The target is the ferredoxin subunit of bifunctional 3-phenylpropionate/cinnamic acid dioxygenase: MTAESSSENTRWVRVCAVGDLDDDDAVRLDSRPPVSVFRSNGEYFCVDDTCTHETYSLADGWIENCVVECPLHMAKFCLRTGRPLNPPATTAVGTHPVRIEGGDIHVGLPDSYELKEGARSGTA

The starting design is a 94-residue minibinder: QLAAIRKAVNPASYGVDDGEFRELVRDLRAKVDFAGVTPEFIDFLEARAREKYEAQKAAARNSGVSSEEKEARIDRKFRRFLHFLRVLYALARQ

The binder rests mainly on its third and fourth helices. They cover a largely nonpolar patch made of the target's Tyr56, Trp62, Pro71, Leu72 and Met74, bordered by its acidic Asp22, Asp24, Asp25, Asp60 and Glu69. Every structure and outcome here comes from a prediction model, and none was measured. Each candidate makes one or two swaps in the parent, meaning the best design so far.

The A49I/R76L variant shows much poorer predicted binding and is dropped. In the parent, binder Ala49 grazes target Trp62, while binder Arg76 has no steady partner. The candidate cannot be placed reliably on the target, so there are no new contacts to read. Branched isoleucine may fit poorly beside the ring, or the lost positive charge may matter.

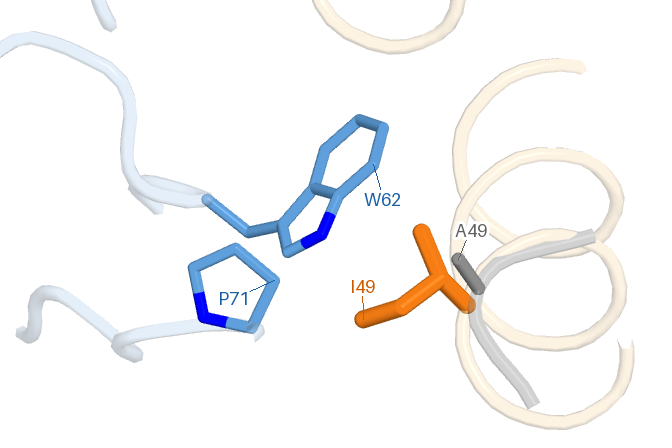
A49I laid onto the parent's pose near target Trp62 and Pro71, with the old side chain gray, the new one orange and target residues blue. Here and below, any dashes link polar atoms that lie close in one sampled model; the text goes by what most predictions agree on, which may be fewer bonds.

With L45M/K52A, predicted affinity is maintained, and the parent stays. On the binder's third helix, Met45 keeps leucine's contact with target Leu72 and adds His73. Ala52 still touches target Trp62 and gains Met74, but gives up lysine's salt bridge to target Glu69. It also escapes the like charge of target Lys76, so gains and losses may cancel.

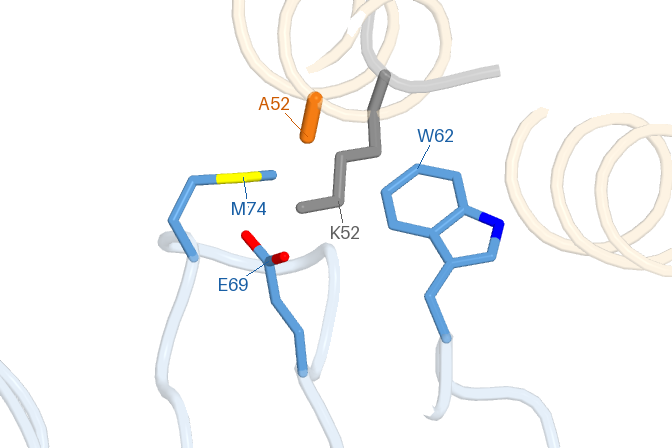
K52A beside target Trp62, Glu69 and Met74.

D27N/E69R is flagged for a predicted affinity gain and becomes the parent. The binder's Glu69, on the fourth helix, sits near target Asp22, acid against acid, and arginine turns that repulsion into a salt bridge. Binder position 27 has no steady contact in either form. The new bridge is the likelier explanation, though both swaps make the binder less negative and neither is tested alone.

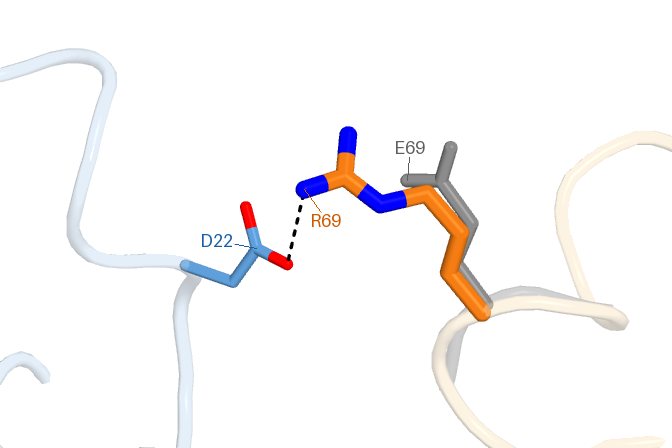
E69R beside target Asp22.

The R73E/R76I variant shows poorer modelled binding and is set aside. Binder Arg73 bridges to target Asp22 and hydrogen-bonds to the backbone of Asp23 and Asp24, whereas glutamate puts a negative charge next to Asp22 and Asp25. Binder Ile76 loses arginine's bridge to target Asp25 and its contacts with Ala124. Repulsion and lost pairing probably both contribute.

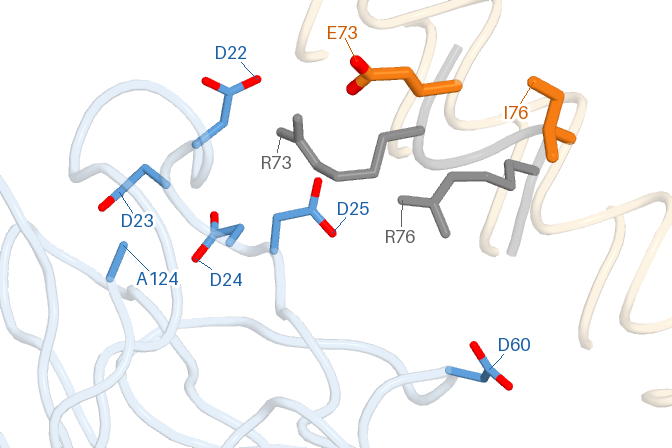
R73E/R76I with target Asp22, Asp23, Asp24, Asp25, Asp60 and Ala124.

For R69L/K70A, predicted affinity worsens sharply, so the parent stands. Binder Leu69 cannot replace arginine's bridge to target Asp22, and Ala70 loses lysine's faint contact with target Asp24. Nearby, binder Arg76 lets go of target Asp25. Removing two adjacent positive charges plausibly loosens this end of the helix from the acidic cluster.

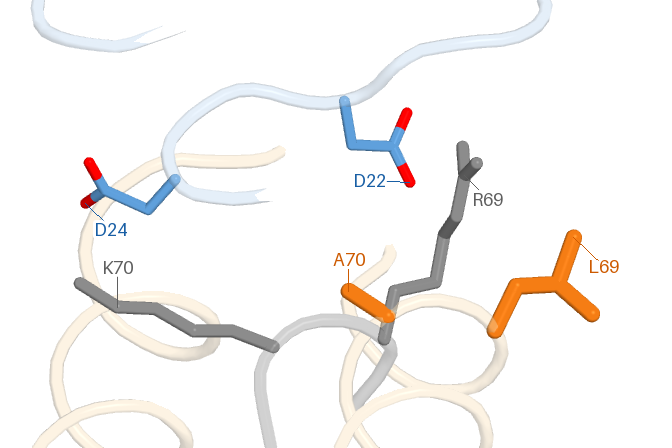
R69L/K70A near target Asp22 and Asp24.

R48H/F84M raises a flag for a predicted loss of affinity and is not kept. Binder His48 lies against target Met74, as arginine does, and adds a hydrogen bond to target Glu69. Binder Met84 retains phenylalanine's partners, target Tyr56 and Leu72. Elsewhere, binder Lys31 loses a bridge to target Glu54. The local contacts do not explain the decline, though a flexible chain may pack less well than a ring.

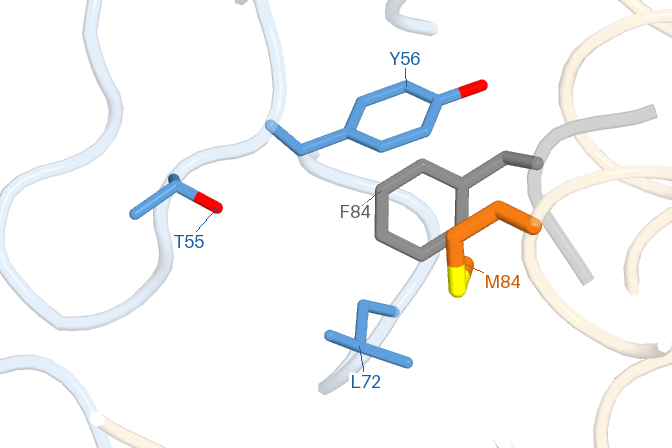
F84M near target Thr55, Tyr56 and Leu72.

The F41R/A49N variant shows better predicted binding and takes over as parent. Binder Ala49 offers only packing against target Trp62. Asparagine hydrogen-bonds to that residue and to the backbone of target Pro71, and also rests against the proline. Binder Arg41 just brushes target Leu72 and His73, where phenylalanine has no steady contact. A small polar group seems well suited to position 49, but the two swaps share the credit.

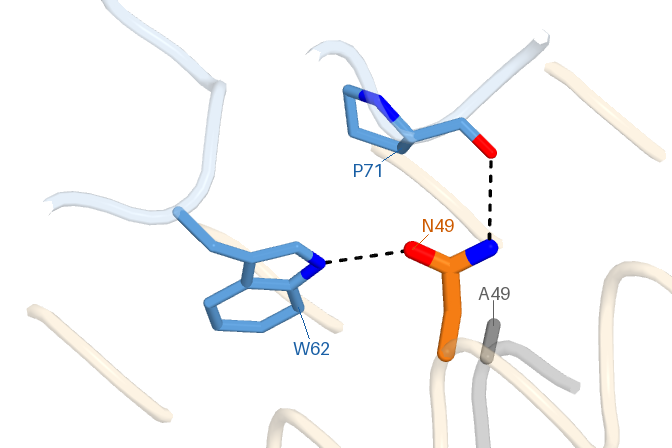
A49N beside target Trp62 and Pro71.

Under Q56N, computed affinity holds level, and the parent is unchanged. One carbon shorter, the binder's new side chain still leans on target Trp62 but loses the hydrogen bond to the backbone of target Ile63. That bond appears dispensable.

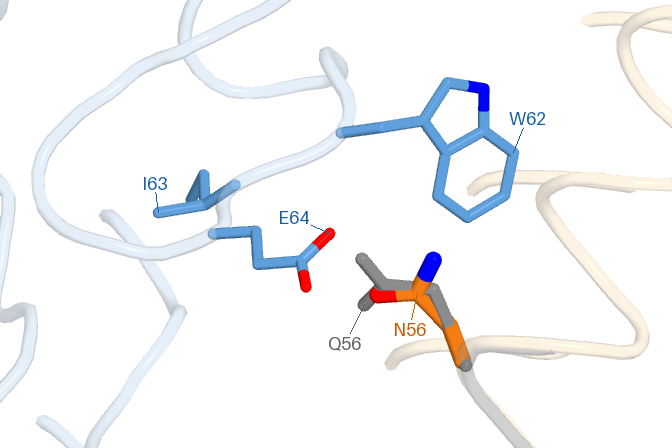
Q56N near target Trp62, Ile63 and Glu64.

R48E/F78T is flagged for a modelled affinity loss and goes no further. In this parent, binder Arg48 bridges to target Glu69 and lies along Met74. Glutamate cannot pair with another acid and only grazes the methionine. Binder Thr78 keeps little of phenylalanine's contact with target Trp62, and binder Asn49 loses both hydrogen bonds. The swaps probably weaken the central patch from two sides.

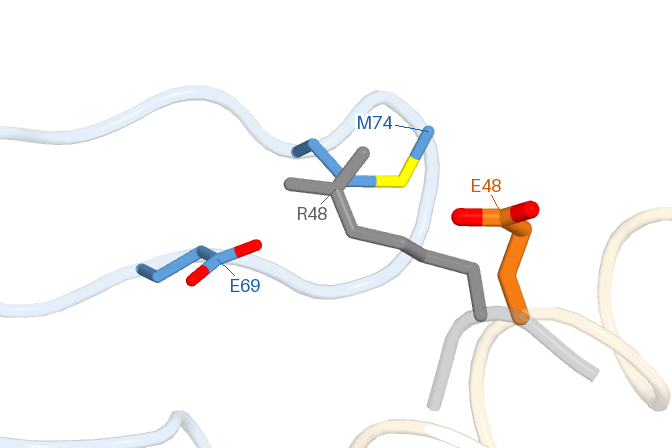
R48E near target Glu69 and Met74.

The E23M/F81W variant shows essentially unchanged predicted binding, leaving the parent in place. Binder Met23 drops glutamate's marginal contact with target Arg32. Binder Trp81 covers target Tyr56 and Pro71, as phenylalanine does, and extends to Leu72. There seems to be room for a larger ring, without an evident reward.

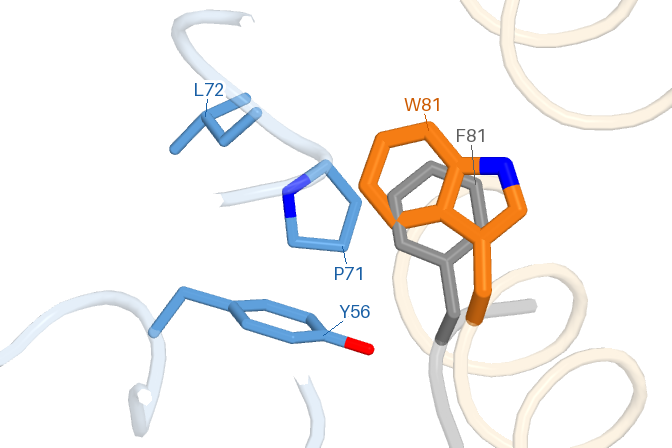
F81W against target Tyr56, Pro71 and Leu72.

With L28F, predicted affinity worsens, and leucine stays. Both side chains, on the binder's second helix, only skim target Thr55, so the contacts offer no explanation.

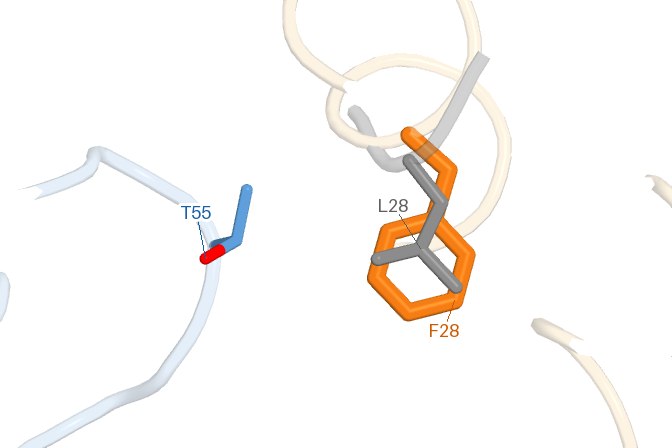
L28F near target Thr55.

E23M alone is flagged as neutral for predicted affinity and is not adopted. The binder again loses its light touch on target Arg32, which apparently contributes little. This also suggests that F81W was neutral in the earlier pair.

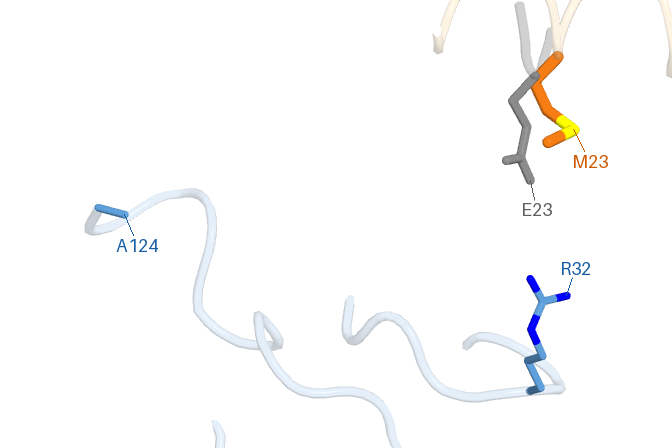
E23M near target Arg32 and Ala124.

The K70Y variant shows far poorer predicted binding and is discarded. Binder Lys70 forms a salt bridge with target Asp24, while uncharged tyrosine merely brushes Asp23 and Asp24. The binder's Asn49, Lys77 and Phe78 also lose contacts with target Trp62. This single swap suggests that the lysine helps seat the whole interface, and it fits the decline seen with R69L/K70A.

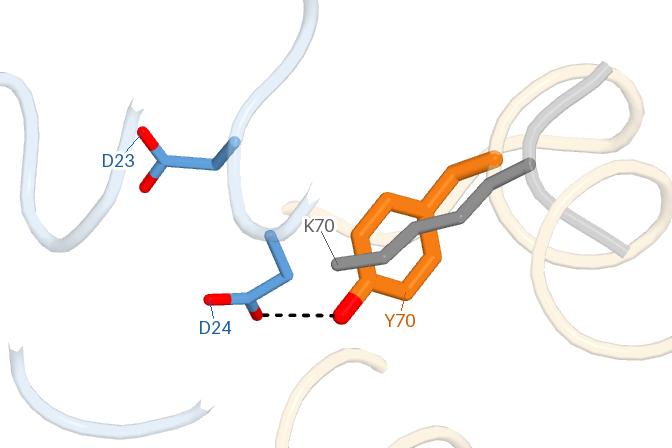
K70Y near target Asp23 and Asp24.

For R73M, predicted affinity improves, making this candidate the parent. The binder gives up arginine's bridges to target Asp22 and Asp25, and methionine lies against Asp24 and Asp25 instead. Its neighbors pick up contacts: Lys70 packs against target Asp24, Arg76 bridges to Asp25, and Lys77 hydrogen-bonds to the Asp24 backbone. A neutral chain may relieve crowding among these positive residues without bringing the repulsion that glutamate does.

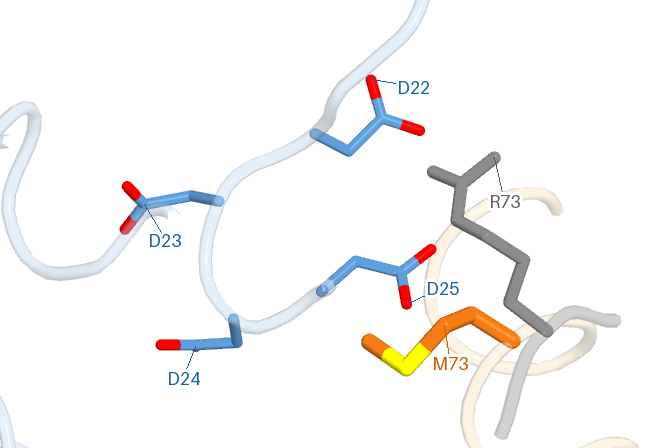
R73M among target Asp22, Asp23, Asp24 and Asp25.

E23K/I74T registers as little change in predicted affinity, so the parent remains. Binder Glu23 bridges to target Arg32 in this parent, and lysine trades that for a glancing contact with target Asp30. Binder position 74 only skirts target Trp62 with either side chain. Both positions look peripheral.

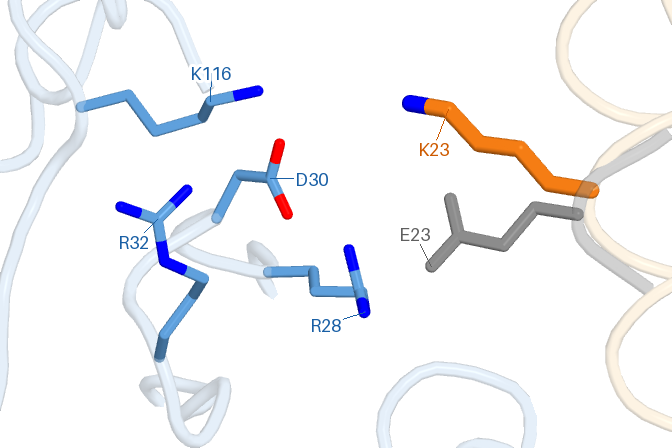
E23K near target Arg28, Asp30, Arg32 and Lys116.

The F81Y/F84Y variant shows poorer computed binding and is passed over. The binder's rings keep their partners among target Tyr56, Pro71 and Leu72, but the added hydroxyls gain no hydrogen bonds to the target. Contacts slip on the third helix, including binder Arg48's bridge to target Glu69. Unpaired polar groups may be costly on this patch, although either tyrosine could be responsible.

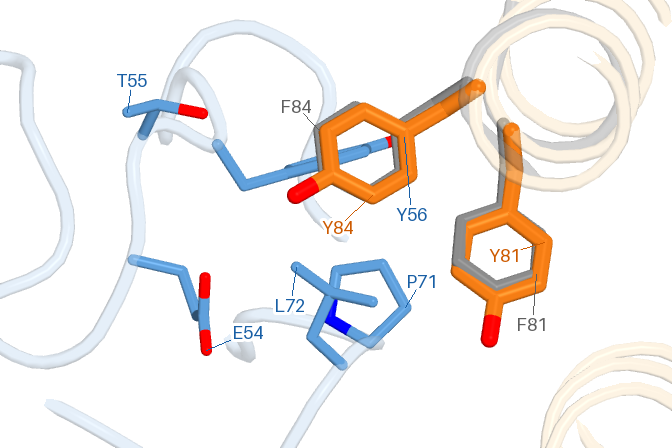
F81Y/F84Y with target Glu54, Thr55, Tyr56, Pro71 and Leu72.

With F44I/F81Q, predicted affinity falls steeply, and the parent is retained. Binder Ile44 loses phenylalanine's contact with target Met74. Binder Gln81 leaves target Tyr56 and hydrogen-bonds to Trp62 and the Asp60 backbone, while binder Asn49 loses its own two hydrogen bonds. The new polar contacts seem a poor exchange for those bonds and two aromatic rings.

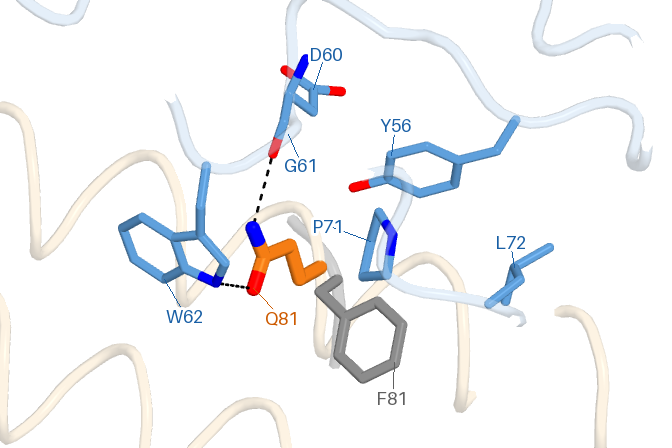
F81Q among target Tyr56, Asp60, Gly61, Trp62, Pro71 and Leu72.

The best design overall carries D27N/F41R/A49N/E69R/R73M. Its interface is modelled confidently, and it is predicted to bind far better than the start: QLAAIRKAVNPASYGVDDGEFRELVRNLRAKVDFAGVTPERIDFLEARNREKYEAQKAAARNSGVSSERKEAMIDRKFRRFLHFLRVLYALARQ

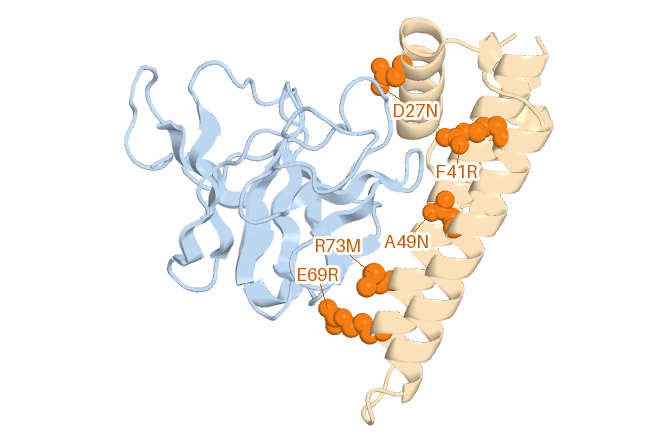
The final complex, with the target pale blue, the binder pale orange and side chains that differ from the start as orange spheres.

Across the target's nonpolar patch, the predictions favor aromatic cover: binder Phe81 and Phe84 over Tyr56, Pro71 and Leu72, Phe78 on Trp62, and Phe44 on Met74. Tryptophan is tolerated at 81. They also favor Asn49 on the binder, hydrogen-bonding to target Trp62 and the Pro71 backbone, and Arg48, spanning target Met74 and Glu69. Most of these preferences come from paired swaps, so individual contributions are uncertain.

At the acidic rim, the predictions favor binder Arg69, Lys70 and Arg76 facing target Asp22, Asp24 and Asp25, with neutral Met73 among them. The clearest single-swap evidence is for lysine at 70 and methionine at 73. Binder Lys77 and Arg80 complete this face, against the target's backbone and Asp60, but are untested. Binder positions 23, 45, 52, 56 and 74 accept the replacements tried. The predictions argue against placing acids opposite the target's acids, removing the charges at 69 and 70, making the aromatic cover smaller or more polar, and putting phenylalanine at 28.